Designing an antibody Fv against a 4Fe-4S binding domain protein

The binder covers the N-terminal helices and adjoining loops of a 4Fe-4S binding domain protein from Eubacteriales, a surface that mixes hydrophobic, polar and charged side chains. All structures and binding changes described here are computed predictions, not experimental observations.

Target sequence: MDNNALFKILVKSYIDNNFEDTVDNLLNKDDANKDELSKIISSLCGVEGSYTKNNFSRELKKAISNYTANNKVVIKVKNCCMNCTSSDTKTLCQSSCPFDAIVIDESKHTTLIDSAKCTDCGFCIEACPNGNYIDKIEYLPLLSSI

Starting binder: VH: QVQLQESGPGLVAPSQSLSITCTVSGFSLTLYAVNWVRQPPGKGLEWLGMIYRTGNKEYNSALKSRLSISKDNSKSQVFLKMNSLHTDDTARYYCARLFLVSIDYWGQGTTVTVSS VL: DIVLTQSPASLSASVGETVTITCRASGNAKNHVAWYQQKQGKSPQLLVYYASLLADGVPSRFSGSGSGTQYSLKINSLQPDDFGSYYCQHDYKEVTFGGGTKLEIK

Computed backbone of the complex, before any changes:
């Protein structure tokens, strides 16, 4: 997915008051990865969110309007199967984190960010070969606050 | 470099079936949907249908009873089948990649003539 | 369900002129409109998506605009290479094309 073109669509639709219909159309075109695409769209809008049937775009618009500057910036957007485990049983993203903020969710066999330890440094973004972590882009929340 | 290339029969008799293969390169069918569009000689573009990355499909409602779209992700191929051909089905047939909400790459097209 | 009506059906203009092609939707298209160029004997190429965003590599002398039921493609400083046919497209769940506009260079 080309995130630059997606970001331009999200910004224009927000300015033009077509945001919810546009987001719904994007998710309708990508029916295999609604959960993943929803997380990418949320990150491009500077907020956290996950897919909810028939409600995601409305909740996303609310989240943009309610944005605060202290929101978490680095988020996990994809689940992984932890195939990058090193010889010490740590994943590459775990090994990259200087604050030990990447923990194992044993029930889902995947990694999670412990928001209490994470400093939004972004080393996990660079370390993950599969693009499972992303920075949020705060353009829309800042624009909406003026 | 994104490429799509159609391969079809050229000449087909009425009432027979049409099969066209779209071979793609430079992108994965597990990541992008593909559209089928045709253009009769001297006329405009007509959308036939699409296959999503999941294998789900949408068809032009006027043609749906005669169309079947499928794909093989491992071979990077998308297939169009149209049954019960008429001379009005003579056209250039394109496969084309969906980019977000628009079609960004088109094949060169293959001409199919329906004639006895 | 949205029907697109393009006008004019054909247009002649000189190099250096500015031309505008219009696309009228039967209902509110909510900016889900794209524009394509098709040169004689070639495949269509995307020019504009989401009403006004230029596709990569498209010269800035092309511009899309509009909202609601009225959309336009504008070509400033017409070049010889711009002749051919132009199509608008609406793409929500179903995909429809306008009837096309043939642009001929004098």
């Amino acid at each position: 997915m080309d995130n630059n073109a997606l970001f331009k669509i999200l910004v224009k639709s927000y300015i033009d008051n077509n945001f919810e219909d546009t987001v719904d159309n994007l998710l309708n075109k990508d029916d295999a990865n609604k959960d993943e695409l929803s997380k990418i769209i949320s990150s491009l809008c500077g907020v956290e969110g996950s897919y909810t049937k028939n409600n995601f775009s409305r909740e996303l618009k609310k989240a943009i309007s309610n944005y605060t500057a202290n929101n978490k910036v680095v988020i996990k957007v994809k689940n992984c199967c932890m195939n990058c485990t090193s010889s010490d049983t740590k994943t590459l993203c775990q090994s990259s984190c200087p604050f030990d903020a990447i923990v194992i969710d044993e029930s889902k066999h995947t990694t999670l960010i412990d928001s209490a330890k994470c400093t939004d440094c972004g080393f996990c973004i660079e370390a993950c070969p599969n693009g499972n972590y992303i920075d949020k882009i705060e353009y829309l929340p800042l624009l909406s606050s003026i | 470099q994104v490429q799509l290339q159609e391969s079809g029969p050229g000449l087909v008799a009425p009432s027979q079936s049409l099969s066209i293969t779209c071979t793609v390169s430079g992108f994965s069918l597990t990541l992008y949907a593909v559209n089928w569009v045709r253009q009769p000689p001297g006329k405009g573009l007509e959308w036939l249908g699409m296959i999503y990355r999941t294998g789900n499909k949408e068809y032009n409602s006027a043609l749906k009873s005669r169309l079947s779209i499928s794909k093989d992700n491992s071979k990077s191929q998308v297939f169009l089948k149209m049954n019960s051909l008429h001379t009005d089905d003579t056209a250039r047939y394109y496969c084309a990649r969906l980019f977000l909400v628009s079609i960004d790459y088109w094949g060169q097209g293959t001409t199919v003539t329906v004639s006895s | 369900d949205i029907v697109l009506t393009q006008s004019p059906a054909s247009l002649s203009a000189s190099v250096g002129e500015t031309v505008t092609i219009t696309c009228r939707a039967s209902g509110n298209a909510k900016n889900h409109v794209a524009w394509y160029q098709q040169k004689q004997g070639k495949s269509p190429q995307l020019l504009v998506y989401y009403a006004s965003l230029l596709a990569d590599g498209v010269p800035s002398r092309f511009s899309g605009s509009g909202s609601g039921t009225q959309y336009s493609l504008k070509i400033n400083s017409l070049q010889p290479d711009d002749f051919g046919s132009y199509y608008c497209q609406h793409d929500y769940k179903e995909v429809t094309f306008g009837g096309g506009t043939k642009l001929e260079i004098k």

Binder residues are marked HC (heavy chain) or LC (light chain), and unmarked residues belong to the target. Numbering is sequential along each chain. Each round alters the template, meaning the best design so far.

Round 1 tests HC R53Y in CDR-H2, where the arginine forms a salt bridge with D30 and lies against A32 and N33. The result is a looser predicted binder than the template. The tyrosine hydrogen-bonds to D30 and N33, which apparently does not make up for the lost charge pair.

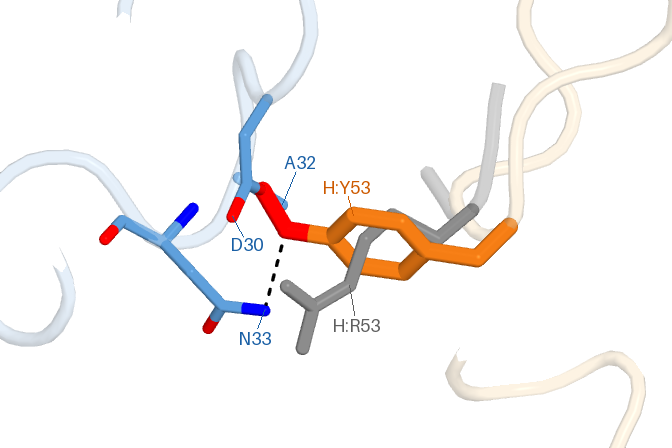
HC R53Y beside D30, A32 and N33, with the old side chain gray, the new one orange and target residues blue. Only one of the repeated predictions is pictured each time, with dashes for its possible hydrogen bonds; the text follows the consensus of the predictions, so the two can differ.

Round 2 makes LC N31R in CDR-L1, replacing an asparagine that hydrogen-bonds to D16. The substitution is predicted to make the design bind worse. The variant cannot be placed reliably on the target, so its contacts offer no explanation.

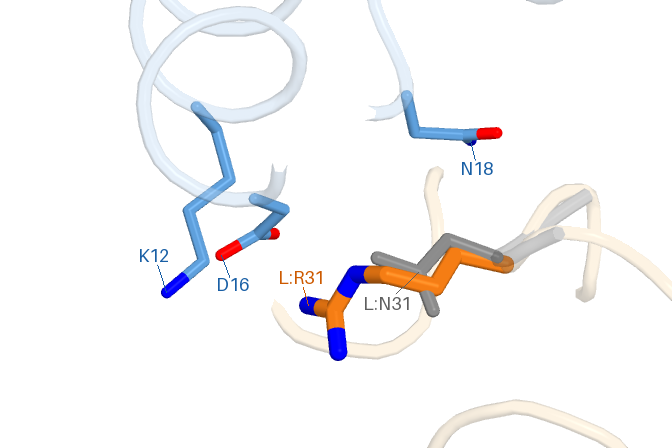
LC N31R with target residues K12, D16 and N18.

Round 3 pairs LC K30L with LC Y49I. The CDR-L1 lysine forms a salt bridge with D21, and the framework tyrosine rests on A5 and I9. The modelled interaction suffers. The binding geometry is uncertain, and either substitution could be responsible.

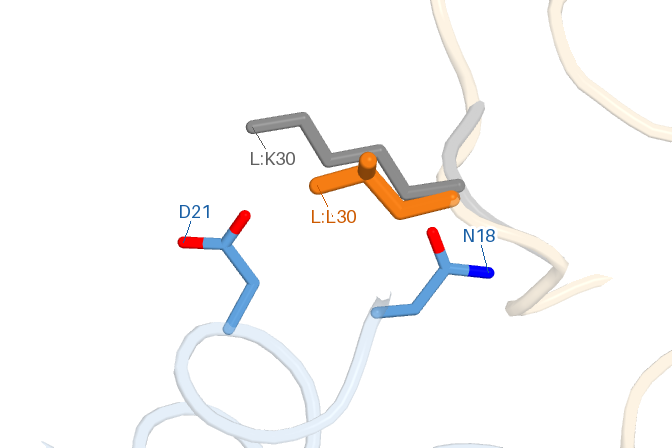
LC K30L near N18 and D21 of the target.

Round 4 tries HC R53W, again replacing the arginine that pairs with D30. For predicted binding, this is detrimental. Tryptophan touches A32 and N33 but leaves D30, and HC N56 loses its hydrogen bond to D31. Both aromatic replacements suggest that charge matters more than bulk beside this acidic loop.

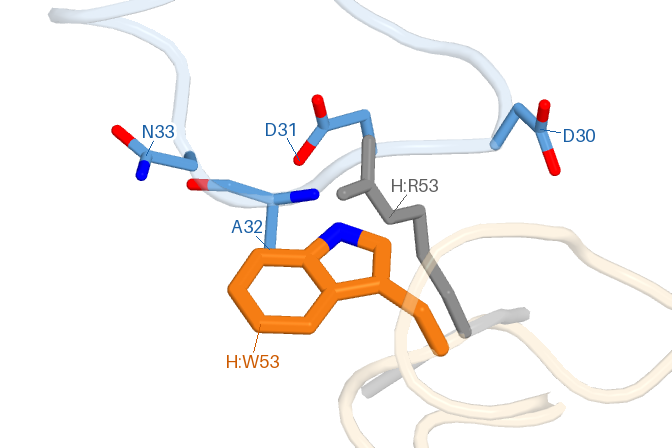
HC R53W with the target loop from D30 to N33.

Round 5 introduces HC L98M in CDR-H3, where the leucine leans on K29. With this substitution, recognition of the target is expected to deteriorate. Methionine finds no lasting contact, perhaps because its flexible chain settles against the lysine less readily than branched leucine does.

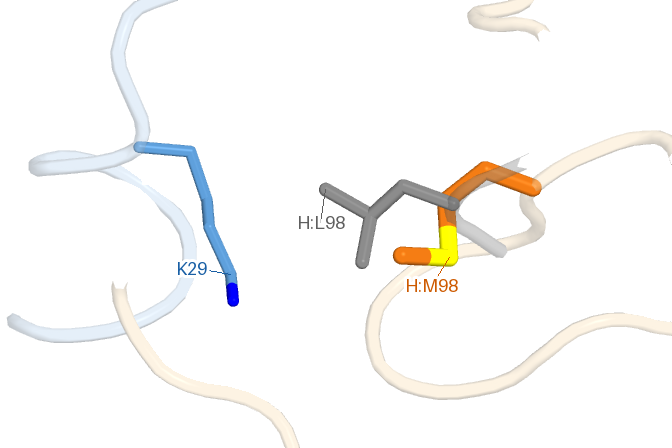
HC L98M beside target K29.

Round 6 makes LC Y50R in CDR-L2. The tyrosine sits among I9, K12, S13 and T22 and hydrogen-bonds to T22. Under this substitution, predicted binding is far worse. No dependable arrangement emerges, but losing a well-packed ring and putting a positive charge near K12 are both plausible costs.

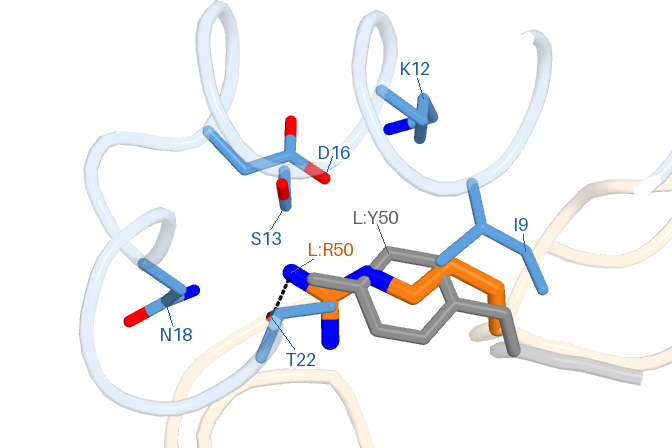
LC Y50R among target residues I9, K12, S13 and T22.

Round 7 evaluates LC H32F in CDR-L1, where the histidine touches T22 and hydrogen-bonds to N25. The resulting design is predicted to bind more tightly and becomes the template. Phenylalanine meets both residues without the hydrogen bond, while LC K30 and LC Y50 gain hydrogen bonds to N18. A nonpolar ring may seat this region better against the helix.

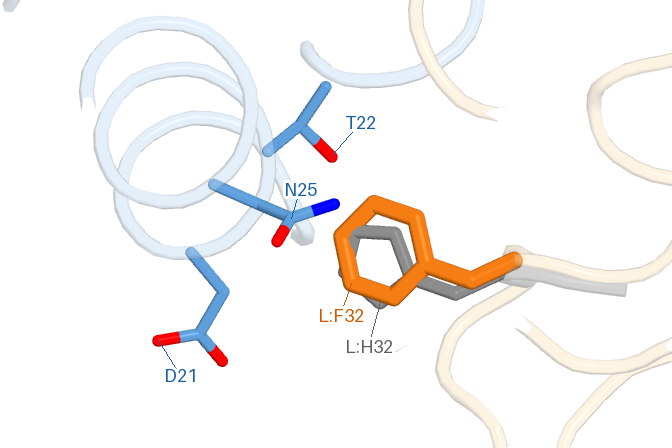
LC H32F facing D21, T22 and N25 of the target.

Round 8 tries HC Y52L in CDR-H2, removing a ring that rests on K29. The substitution leaves predicted binding about the same and is not kept. Leucine touches D31 instead, and HC M50 picks up K29, which may compensate.

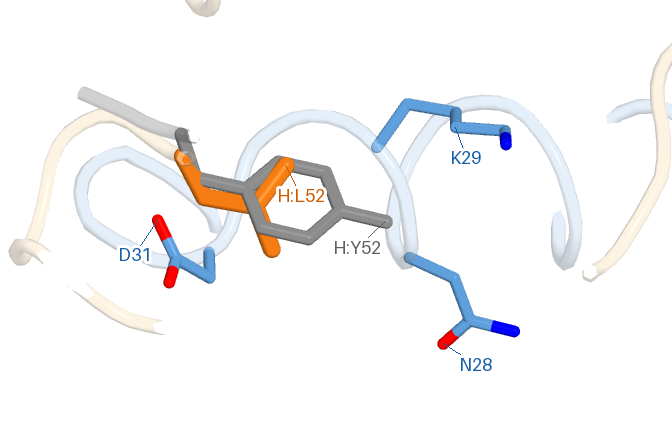
HC Y52L with target residues N28, K29 and D31.

Round 9 makes LC K30E. The lysine has its salt bridge with D21 and a backbone hydrogen bond to N18. The computed interaction suffers badly. The new contacts are uncertain, but the likely cause is charge reversal, which turns attraction to D21 into repulsion.

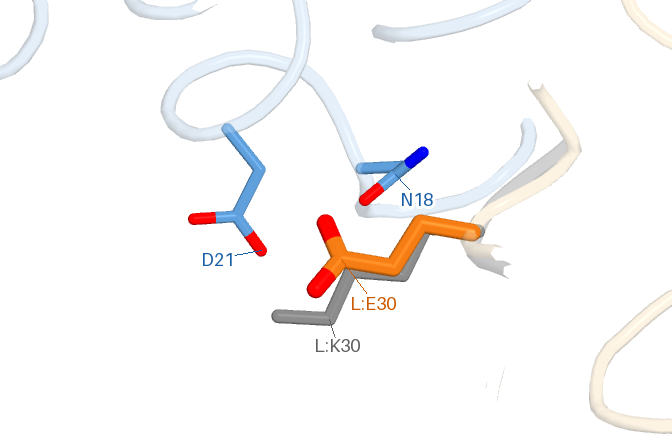
LC K30E, laid onto the earlier design's pose, near target N18 and D21.

Round 10 combines LC K30Y with LC L53Y, replacing that same lysine and a CDR-L2 leucine lying on K8 and I9. As far as predicted binding goes, the pair is detrimental. LC Y30 touches D21 without a salt bridge, while LC Y53 adds contact with K12 and a hydrogen bond to the K8 backbone. Losing the polar link to D21 may outweigh these gains, though neither substitution is tested alone.

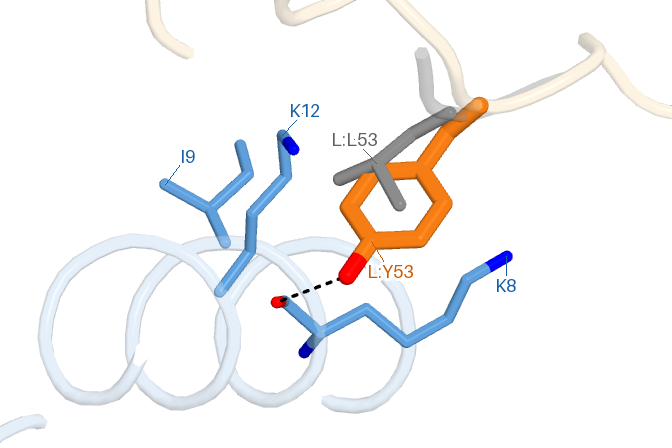
LC L53Y against K8, I9 and K12 of the target.

Round 11 tests LC Y92W in CDR-L3, where the tyrosine makes a backbone hydrogen bond to K29. Recognition is expected to continue essentially unaltered, so the template stays. Tryptophan keeps that bond and reaches N25, but HC L100 loses A5 and I9, possibly cancelling the gain.

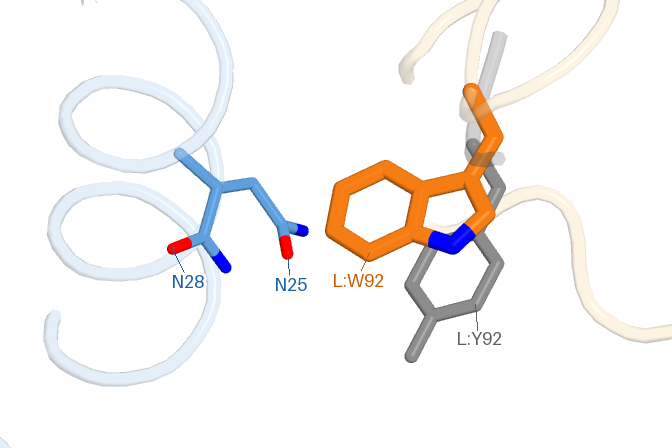
LC Y92W beside target N25 and N28.

Round 12 tries LC K30H, again replacing the lysine paired with D21. Under this substitution, modelled binding is better, and it joins LC H32F in the template. Histidine lies against D21 and hydrogen-bonds to it, while contacts around M1 rearrange. A polar partner for D21 seems to count for more than a formal salt bridge, and none of the other replacements shows such a bond.

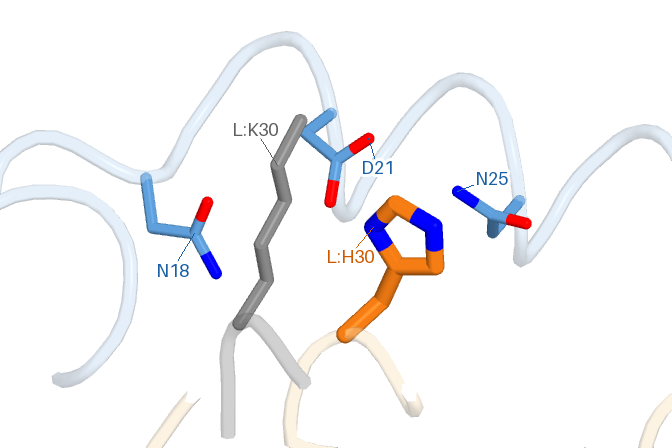
LC K30H with target residues N18, D21 and N25.

Round 13 evaluates HC A33I with HC T54A. The CDR-H1 alanine has no stable target contact, and the CDR-H2 threonine touches A32. The result is a tighter predicted binder, and both substitutions are carried forward. HC I33 reaches K29, while HC A54 lies against D31 and A32 and, like HC R53, gains a backbone hydrogen bond to D31. The larger residue may fill a gap and the smaller may let the loops approach, but their contributions cannot be separated.

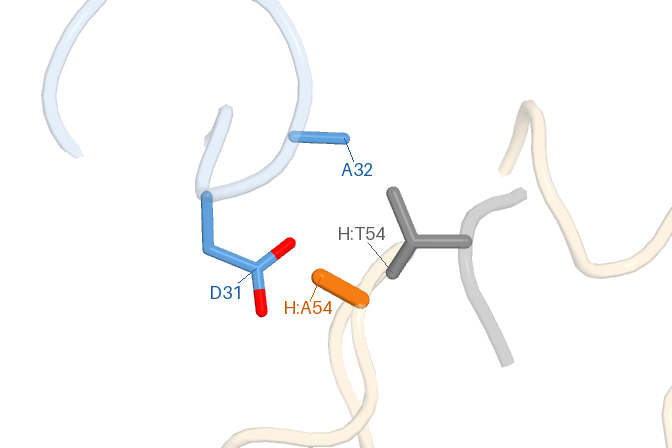
HC T54A next to D31 and A32 of the target.

Round 14 combines HC R53K with LC V33L. The arginine pairs with D30, touches A32 and has its backbone bond to D31, while the CDR-L1 valine makes no persistent contact. The substitutions make little difference to predicted binding and are not kept. The leucine also stays off the target. Lysine preserves the salt bridge and backbone bond, suggesting that either positive residue can serve.

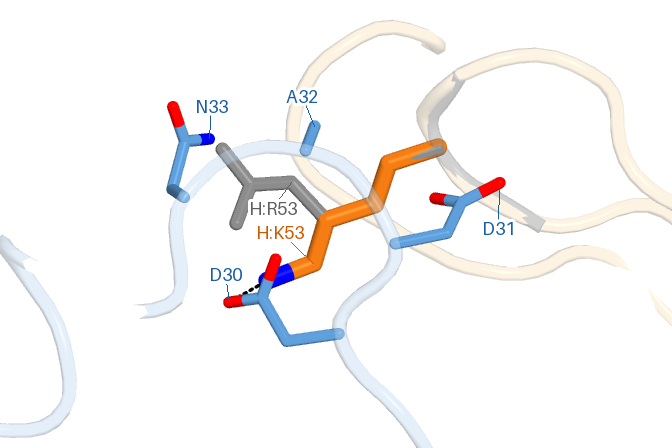
HC R53K beside target D30, D31, A32 and N33.

Round 15 pairs HC R53K, again opposite D30, with LC K93T, which replaces a CDR-L3 lysine that only grazes K29. The modelled interaction is essentially unaffected, and the template stands. The threonine is just as peripheral, and HC K53 again pairs with D30, which supports the case for charge.

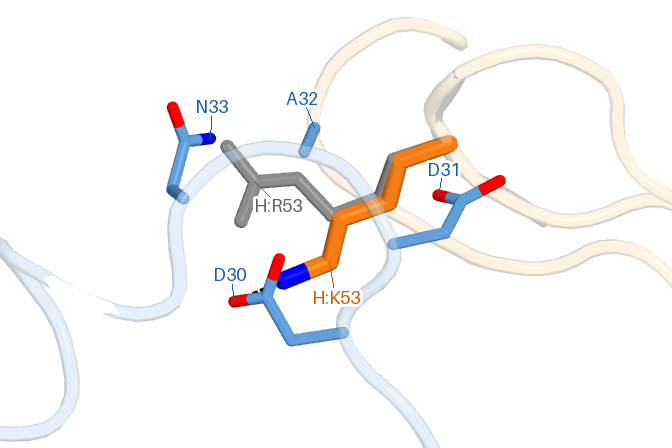
HC R53K with the target segment from D30 to N33.

Round 16 makes HC Y52H, at a tyrosine that now lies on K29 and D31. For binding, this is predicted to be detrimental. Histidine merely brushes K29, and HC R53 and HC A54 lose their backbone bonds to D31. Since an earlier template tolerates leucine, the position may need hydrophobic bulk more than a ring.

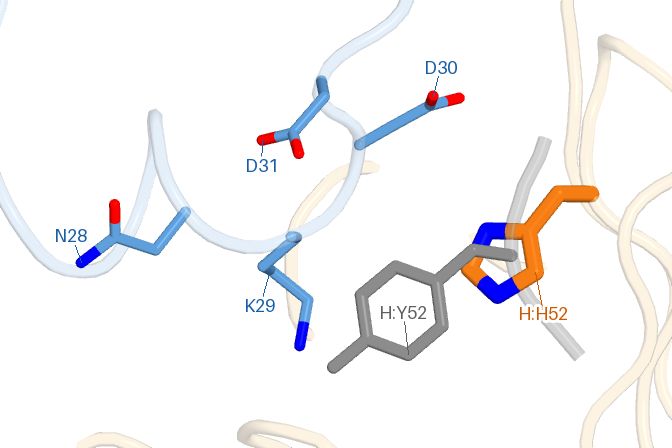
HC Y52H near target N28, K29, D30 and D31.

Round 17 tests HC F99N with HC S102A in CDR-H3. The phenylalanine rests on M1 and D2, and the serine has no regular target contact. Should both be made, recognition is expected to stay about the same, so neither is adopted. Asparagine only skims M1, alanine remains off the target, and HC L100 trades A5, L6 and I9 for M1, K29 and L37. That repacking may offset the lost ring.

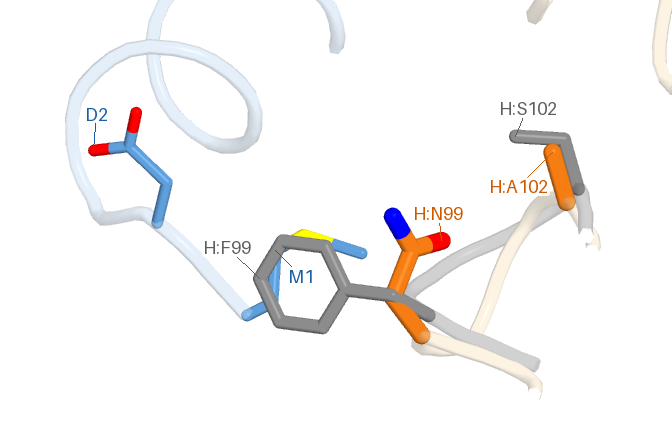
HC F99N and HC S102A with target M1 and D2.

The best design overall carries HC A33I, HC T54A, LC K30H and LC H32F. It is predicted to bind far better than the starting binder, and its interface is modelled with confidence.

Final binder: VH: QVQLQESGPGLVAPSQSLSITCTVSGFSLTLYIVNWVRQPPGKGLEWLGMIYRAGNKEYNSALKSRLSISKDNSKSQVFLKMNSLHTDDTARYYCARLFLVSIDYWGQGTTVTVSS VL: DIVLTQSPASLSASVGETVTITCRASGNAHNFVAWYQQKQGKSPQLLVYYASLLADGVPSRFSGSGSGTQYSLKINSLQPDDFGSYYCQHDYKEVTFGGGTKLEIK

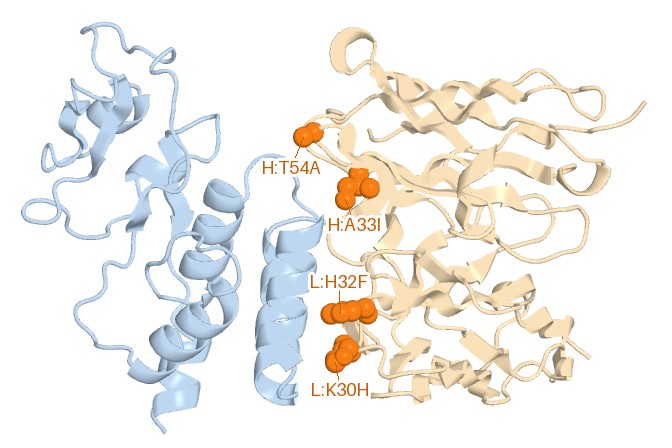
The whole final complex, with the target pale blue, the binder pale orange and side chains that differ from the start as orange spheres.

Along the target's helices, the predictions favor hydrophobic and aromatic side chains: LC F32 against T22 and N25, and LC Y50 between I9 and T22. HC L100, LC Y49 and LC L53 also cover I9, though none is tested alone. Nearby acidic residues appear to want hydrogen-bonding partners, with LC H30 at D21 and LC N31 at D16.

Around K29, the predictions favor leucine at HC 98 and hydrophobic bulk at HC 52, while LC D91 supplies a salt bridge. Isoleucine at HC 33 and alanine at HC 54 are favored as a pair, and D30 is best met by arginine or lysine at HC 53. The predictions argue against aromatics at HC 53, histidine at HC 52, methionine at HC 98 and arginine at LC 31, and most strongly against glutamate at LC 30 or arginine at LC 50, each of which would put a charge beside a like charge on the target.